# Nanobody variants against a CUB domain of human CUB and sushi domain-containing protein 1

The site on this CUB domain of human CUB and sushi domain-containing protein 1 is chemically mixed. Aliphatic side chains and tyrosine rings lie among polar groups, spread over strands and loops. A binder has to cover nonpolar surface while compensating any polar group that it takes out of water, and it has to do both in a single orientation.

Target sequence: CGGTLSTLGGVILSPGFPGSYPNNLDCTWRISLPIGYGAHIQFLNFSTEANHDFLEIQNGPYHTSPMIGQFSGTDLPAALLSTTHETLIHFYSDHSQNRQGFKLAYQAY

Starting nanobody: QLQLVESGGGLVQAGGSMRLSCAASRNVGDDIPGWHRQAPGKQRELVAKIHDDDTGYADSVKGRFTISRDNTKNTVYLQMNSLKVEDTAVYYCAAISPSRNVLYWGQGTQVTVSS

A model of the two together, with the target as the first chain:
């Protein structure tokens, strides 16, 4: 699960969406755009096991890049702006209860 | 809260030039305006953006297209030179409001480049 997305717009889904995501996931997506572009990120669906399963978004290509969002639970996150040309999206789940997961859309700007 | 209206599209011969205008309903100096385009059967793609005085362009238009703005007129421009048939698309004005993380769109204007 995961991968690199180089299109100027796209959709990222948790594994199994719209069904439940598997246990013990560790998925990484990288949005890799030309220099000078950022990404507008909008959540269309979001439901994870609160405080166990997390979706993390970083403004940059590394796990050490500045984090711009960390989300868990069933509240739909607000839209985000990544201000660099690479954005890292990291989803991890533990061995316990799973939910529908997420659907997000991004648009280069 | 923000309305964007494009004008200036139409038919142009390959190698020609065209200027698109985007009238904004308020000052967009604190926003990130830009131009996107969508050709039939393709995804909408960013063409150009301007943030403060910094500009960004898609590789396919670098050196041919220029984005600019006049904040006294609340207007954003796209100057398109050396047009190619591949530039045929609906062109959309857009603006990001960073304070709200909202992306606003205009209704689009058709640009058709004939060989």
């Amino acid at each position: 699960c995961g991968g690199t997305l180089s299109t100027l717009g796209g959709v990222i889904l948790s594994p199994g969406f719209p069904g439940s995501y598997p246990n013990n996931l560790d998925c990484t997506w990288r949005i890799s755009l030309p220099i000078g572009y950022g990404a507008h990120i909008q959540f269309l669906n979001f439901s994870t096991e609160a405080n166990h399963d997390f979706l993390e978004i970083q403004n940059g290509p590394y796990h050490t890049s500045p984090m711009i969002g960390q989300f868990s639970g069933t509240d739909l996150p607000a839209a985000l702006l990544s201000t660099t040309h690479e954005t890292l999206i990291h989803f991890y789940s533990d061995h316990s209860q799973n939910r529908q997961g997420f659907k997000l859309a991004y648009q280069a700007y | 809260q923000l309305q964007l209206v494009e004008s200036g599209g139409g038919l142009v011969q390959a190698g020609g030039s065209m200027r698109l205008s985007c009238a904004a309903s308020r000052n967009v100096g604190d926003d990130i305006p830009g131009w996107h385009r969508q050709a039939p059967g393709k995804q909408r793609e960013l063409v150009a953006k301007i943030h403060d005085d910094d500009t960004g362009y898609a590789d396919s238009v670098k050196g041919r297209f220029t984005i600019s703005r006049d904040n006294t007129k609340n207007t954003v421009y796209l100057q398109m030179n050396s047009l190619k048939v591949e530039d045929t698309a609906v062109y959309y004005c857009a603006a990001i409001s960073p304070s709200r993380n909202v992306l606003y769109w205009g209704q689009g204007t058709q640009v058709t480049v004939s060989s």

Every structure and every verdict on binding here comes from computation, and none has been measured in an experiment. Residues are numbered sequentially along each chain, not by an antibody scheme. Each mutant is made from the running best and compared with it. At first that is the starting nanobody, which cannot be placed on the target with confidence.

Mutant 1. Replacing P with W at position 98, in the binder's CDR3, is predicted to weaken binding. The replacement frees the backbone from the proline ring and adds a large aromatic side chain. Neither version has a reliable placement on the target, so contacts cannot tell which of these changes matters.

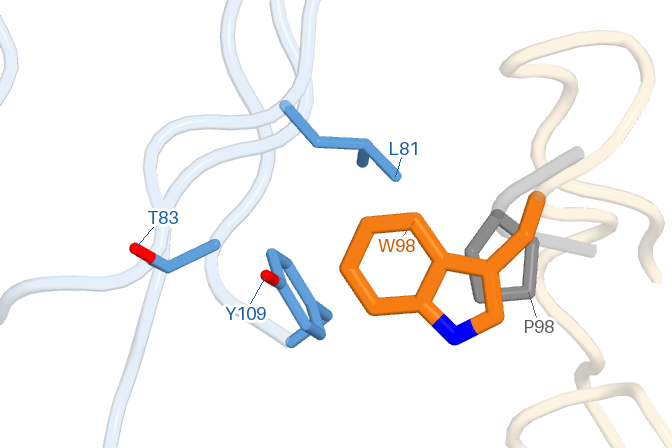
P to W at binder position 98 with target L81, T83 and Y109, showing the old side chain in gray, the new one in orange and the target residues in blue. These views use one predicted model apiece and draw its polar contacts as dashes; the discussion ignores those that don't recur across predictions.

Mutant 2. With N to Q at position 101, also in CDR3, predicted affinity decreases. The side chain keeps its amide and grows by a methylene group, which adds reach and flexibility. The binding orientation remains uncertain, and the loss cannot be assigned to any contact.

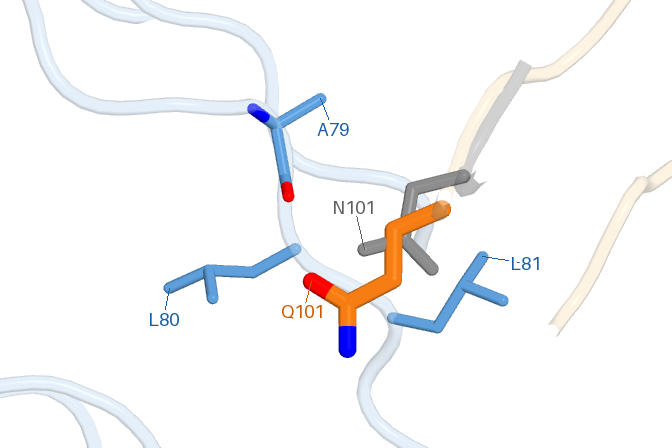
N to Q at binder position 101, with target A79, L80 and L81.

Mutant 3. K to Y at position 49, in CDR2, is expected to hurt. A flexible, positively charged side chain gives way to a neutral, stiffer phenol. There is again no dependable complex in which to look for a cause.

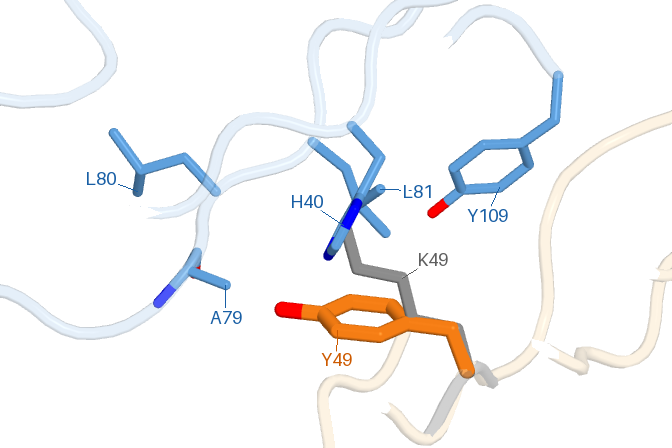
K to Y at binder position 49, with the old binder laid onto the new pose and target H40, A79, L80, L81 and Y109 drawn.

Mutant 4. A to Q at position 58, in CDR2, leaves predicted affinity about the same. The longer, polar side chain could donate and accept hydrogen bonds, but the nanobody still does not settle into a clear orientation. The starting design remains the running best.

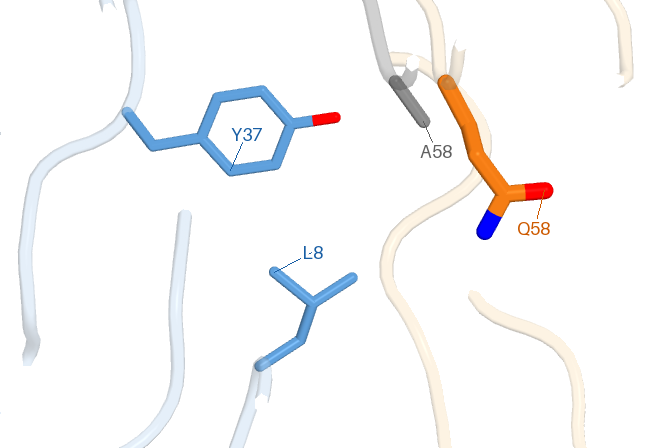
A to Q at binder position 58, with target L8 and Y37.

Mutant 5. G to F at position 56, in CDR2, is predicted to strengthen binding. The complex can now be modelled with confidence, and the new ring rests against G36 and Y37 in a target loop. A glycine in the target leaves its backbone accessible, and the neighbouring tyrosine offers further surface for a nonpolar partner. The gain may come from covering this patch, from making the binder's backbone less flexible, or from both. F56 is carried forward in the new running best.

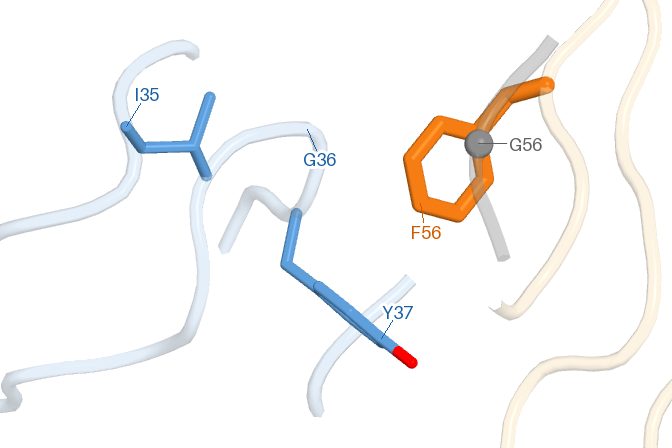
G to F at binder position 56, with target I35, G36 and Y37.

Mutant 6. F to Y at position 56, together with N to A at position 101, makes little difference to predicted binding. Binder Y56 lies against target G36 but no longer against Y37. Binder A101 keeps the backbone hydrogen bond to target H40 and the contact with L80, while losing L81. Elsewhere, binder H36 takes over from L46 and K49 in packing against target Y109. Binder L46 gains a backbone hydrogen bond to target Y37, and binder Q43 loses its bond to the backbone of target G9. These exchanges may roughly cancel, and neither replacement is kept.

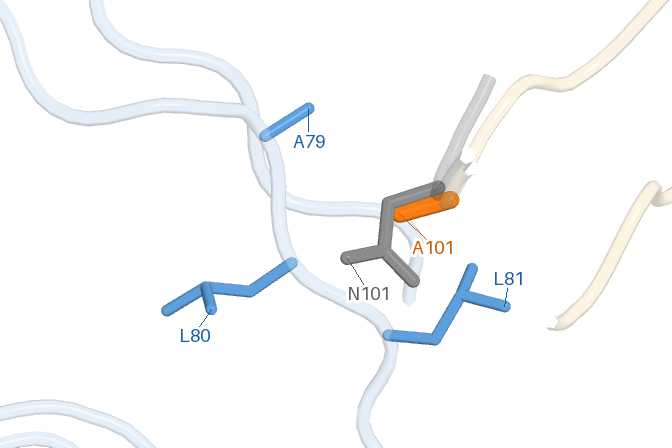
N to A at binder position 101, with target A79, L80 and L81.

Mutant 7. After F to M at position 56, predicted affinity is essentially unchanged. Methionine covers target G36 and Y37 as phenylalanine does, which suggests that this patch accepts a flexible nonpolar chain as readily as a ring. The running best keeps F56.

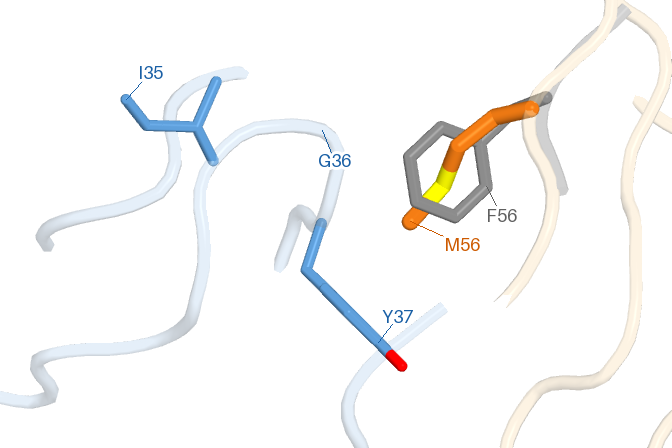
F to M at binder position 56, with target I35, G36 and Y37.

Mutant 8. Combining N to H at position 101 with L to Q at position 103, both in CDR3, is predicted to diminish binding sharply. In the running best, N101 bonds through its backbone to target H40 and lies against L80 and L81, while binder L103 covers target H40 and Q107. The mutant has no reliable placement at all. Putting a polar amide where leucine supplies nonpolar packing is a plausible cause, but its effect cannot be separated from that of the new histidine.

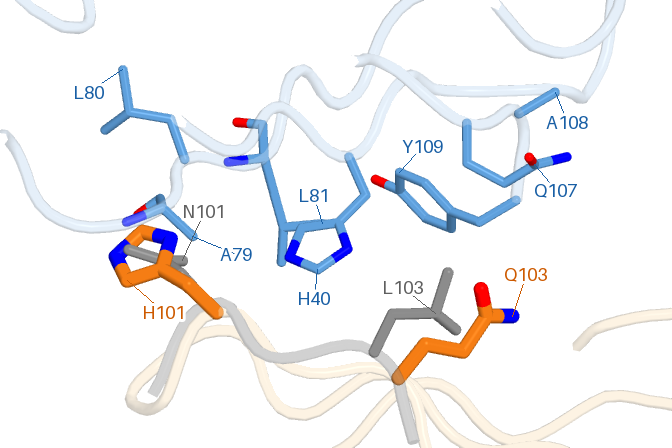
N to H at binder position 101 and L to Q at position 103, with target H40, A79, L80, L81, Q107, A108 and Y109.

Mutant 9. N to Q at position 101, now in the presence of F56, probably decreases predicted affinity. Locally the glutamine looks well accommodated: it keeps the asparagine's contacts, reaches target A79 and adds a hydrogen bond to the backbone of L81. Farther away, however, binder Q43 loses its bond to target G9, binder K49 its packing against target Y109, and binder F56 its contact with target Y37. The longer amide may gain its local fit at the expense of the overall seating.

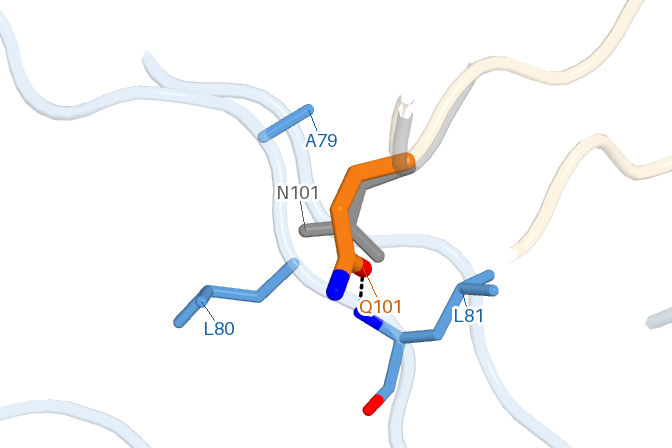
N to Q at binder position 101, shown with target A79, L80 and L81.

Mutant 10. N to Q at position 101 plus V to L at position 102 is expected to hurt. Binder Q101 retains the backbone bond to target H40 and the contact with L81 but leaves L80. Binder V102 only grazes target H40, and the larger leucine does no more than graze H40 and L81. Among several shifts elsewhere, binder K49 and Q43 lose their hydrogen bonds to the backbone of target Y109 and G9, respectively. New contacts from binder H36, L46 and F56 apparently do not compensate, and the leucine's own share of the loss is unclear.

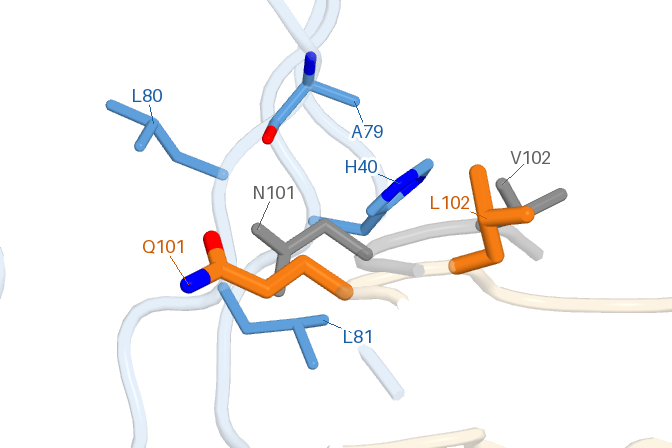
N to Q at binder position 101 and V to L at position 102, with target H40, A79, L80 and L81.

Mutant 11. N to M at position 101 is predicted to be about neutral. Methionine preserves the backbone bond to target H40 and the packing against L80 and L81, natural partners for a nonpolar chain. Other contacts rearrange, with binder F56 trading target Y37 for I35. An amide seems dispensable at position 101, but removing it brings no advantage and N101 stays.

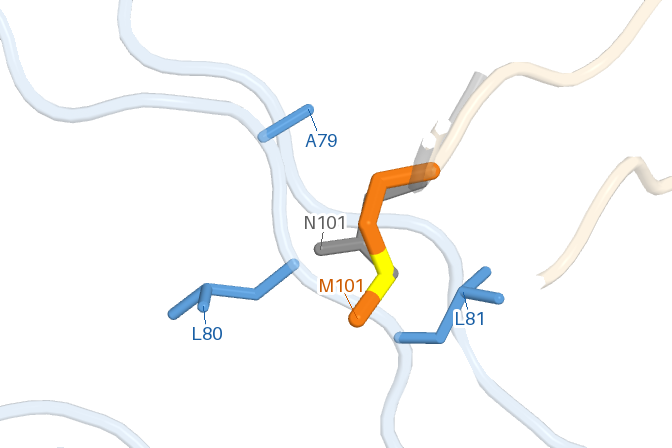
N to M at binder position 101, with target A79, L80 and L81.

Mutant 12. L to A at position 103 is predicted to weaken binding. Alanine still meets target H40 but no longer reaches Q107. Nearby, binder N101 loses both its backbone bond to target H40 and its contact with L80, although binder H36, Q43 and R44 pick up contacts elsewhere. The bulk of leucine may therefore help seat this stretch of CDR3 as well as cover the target.

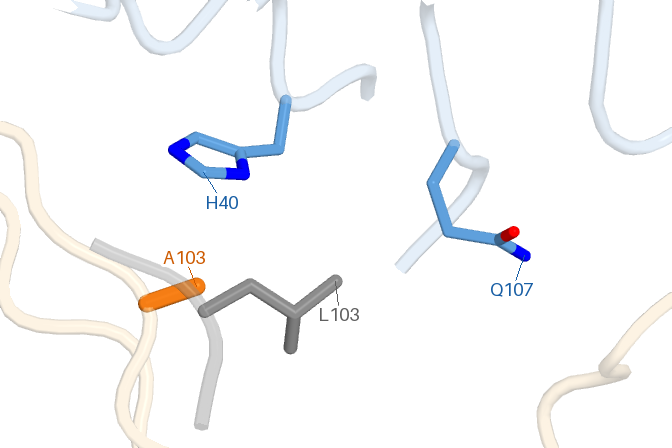
L to A at binder position 103, with target H40 and Q107.

Mutant 13. With P to Y at position 98 and L to Y at position 103, predicted affinity decreases greatly. In the running best, P98 only brushes target L81, whereas L103 sits against target H40 and Q107. With the tyrosines in place, no trustworthy orientation emerges. A rigid ring may fit poorly in the leucine's space, but an aromatic residue at position 98 is also unfavorable in mutant 1, so either replacement could be responsible.

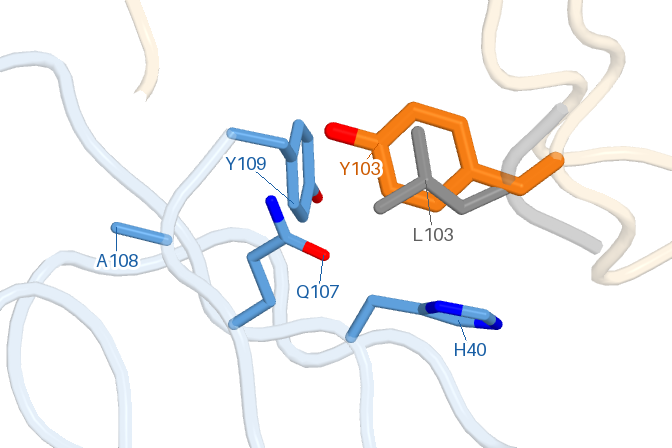
L to Y at binder position 103, with target H40, Q107, A108 and Y109.

Mutant 14. N to I at position 101 has no appreciable effect on predicted binding. The branched side chain lies along target A79, L80 and L81, and the backbone bond to H40 persists. As with methionine at this position, binder F56 shifts from target Y37 to I35. The added contact with A79 brings no net benefit, and the replacement is not kept.

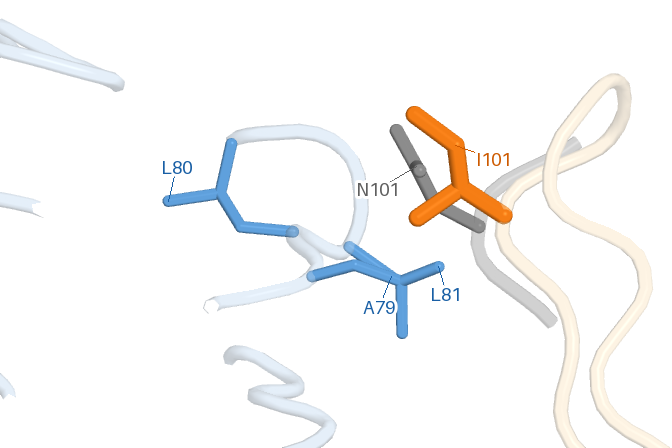
N to I at binder position 101, with target A79, L80 and L81.

Mutant 15. F to I at position 56 leaves predicted affinity roughly level. Isoleucine makes only glancing contact with target G36, where phenylalanine covers G36 and Y37, and the rest of the interface rearranges as in mutant 6. Extensive packing at position 56 thus appears optional. Other contacts may compensate, or part of the benefit may lie simply in replacing glycine. F56 stays.

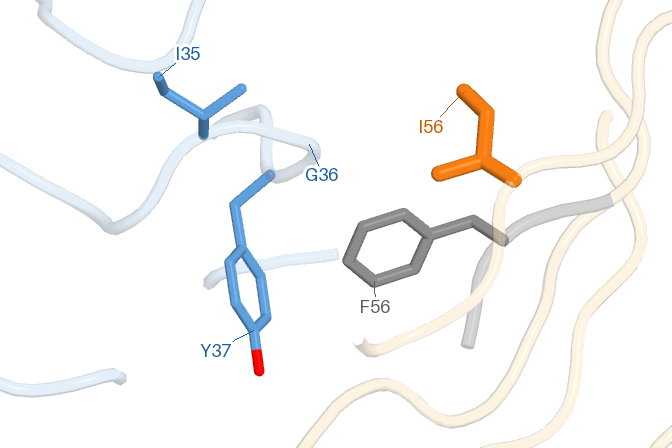
F to I at binder position 56, with target I35, G36 and Y37.

Mutant 16. N to Y at position 101 is expected neither to help nor to hurt. The ring spreads over target A79, L80 and L81 with the backbone bond to H40 intact, and binder R44 gains a backbone bond to target Q107. Tolerance of so large a residue suggests that this side chain has open space around it. The running best is unchanged.

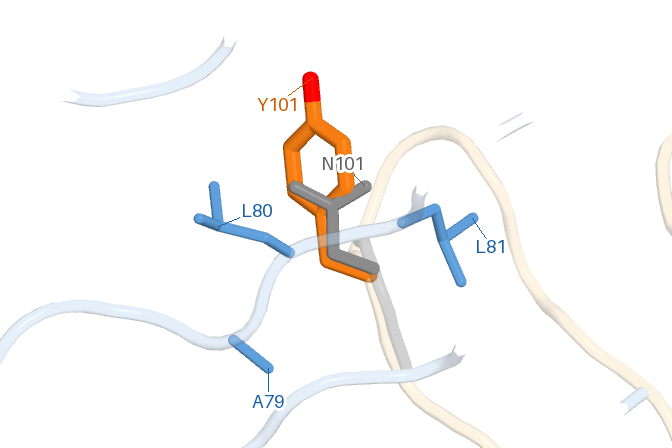
N to Y at binder position 101, with target A79, L80 and L81.

Mutant 17. P to L at position 98, together with V to A at position 102, is predicted to boost binding. The contacts do not explain why: before and after, binder residue 98 merely skims target L81, and residue 102 merely skims target H40. Removing a proline and a beta-branched valine may let CDR3 adopt its bound shape more easily, though neither replacement is tested alone. Both enter the running best.

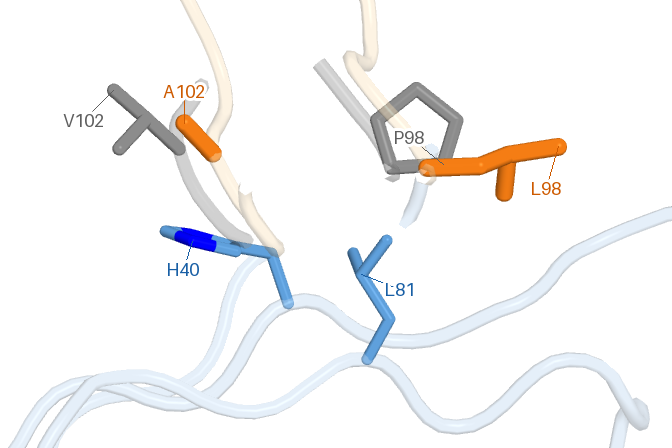
P to L at binder position 98 and V to A at position 102, with target H40 and L81.

Mutant 18. With P to V at position 33, in CDR1, predicted affinity increases. Neither residue makes lasting contact with the target, so the effect is presumably indirect. Binder L46 gains packing against target G36, and binder N101 gains a hydrogen bond to the backbone of target A79. Valine restores a backbone NH and suits extended conformations, which may adjust how the neighbouring binding surface is supported. V33 is carried forward.

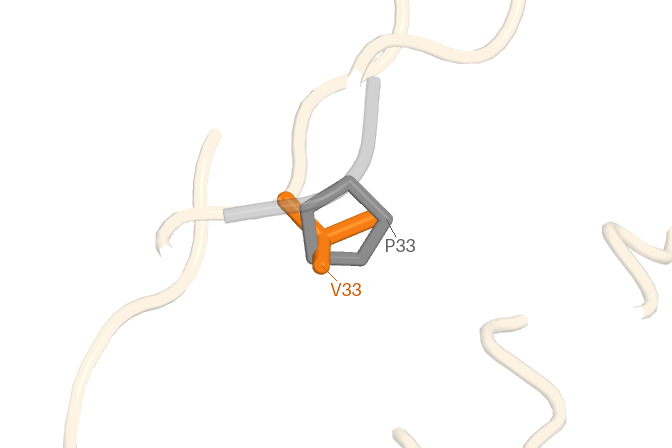
P to V at binder position 33, with no target residue close enough to be drawn.

The best design overall is mutant 18, which carries P to V at position 33, G to F at position 56, P to L at position 98 and V to A at position 102. Its predicted binding is far stronger than that of the start, and its interface is modelled with confidence.

Final nanobody: QLQLVESGGGLVQAGGSMRLSCAASRNVGDDIVGWHRQAPGKQRELVAKIHDDDTFYADSVKGRFTISRDNTKNTVYLQMNSLKVEDTAVYYCAAISLSRNALYWGQGTQVTVSS

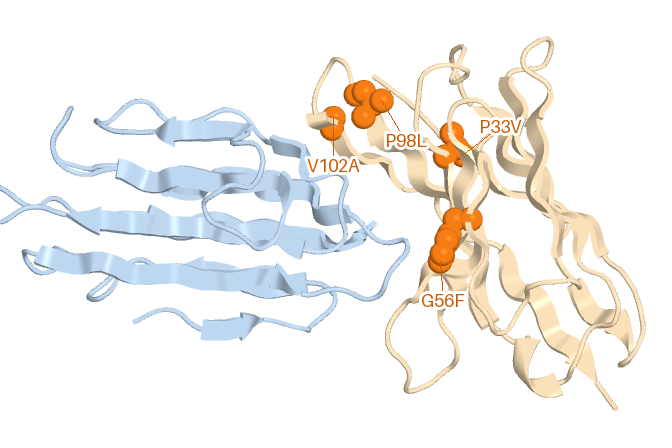
The whole final complex, with the target in pale blue, the binder in pale orange and the side chains that differ from the start as orange spheres.

For this target, the predictions favor nonpolar packing combined with hydrogen bonds involving the backbone, supplied by CDR2, CDR3 and the framework together. At the target loop, binder F56 covers I35 and G36, while binder L46 covers G36 and Y37 and bonds to Y37 through its backbone. Position 56 does better with F than with glycine, and M and I serve about equally well, as does Y in a paired replacement. Binder K49 bonds to the backbone of target G36 and Y109, and lysine is preferred to tyrosine there, at least in the starting design. Binder H36 and I96 both meet target Y109, with I96 also reaching L81, while binder W105 and Q43 rest against target Q107 and L8, respectively.

In CDR3, the predictions favor leucine at position 103, against target H40 and Q107. Alanine is unfavorable there, and the paired replacements that include Q or Y are much more so. Position 101 supplies a backbone bond to target H40 and accepts N, M, I or Y beside L80 and L81, but Q is best avoided and H appears only in a strongly disfavored pair. Away from the main contacts, the models prefer V to P at position 33 and the combination of L98 with A102, and they give no support to a large aromatic residue at position 98.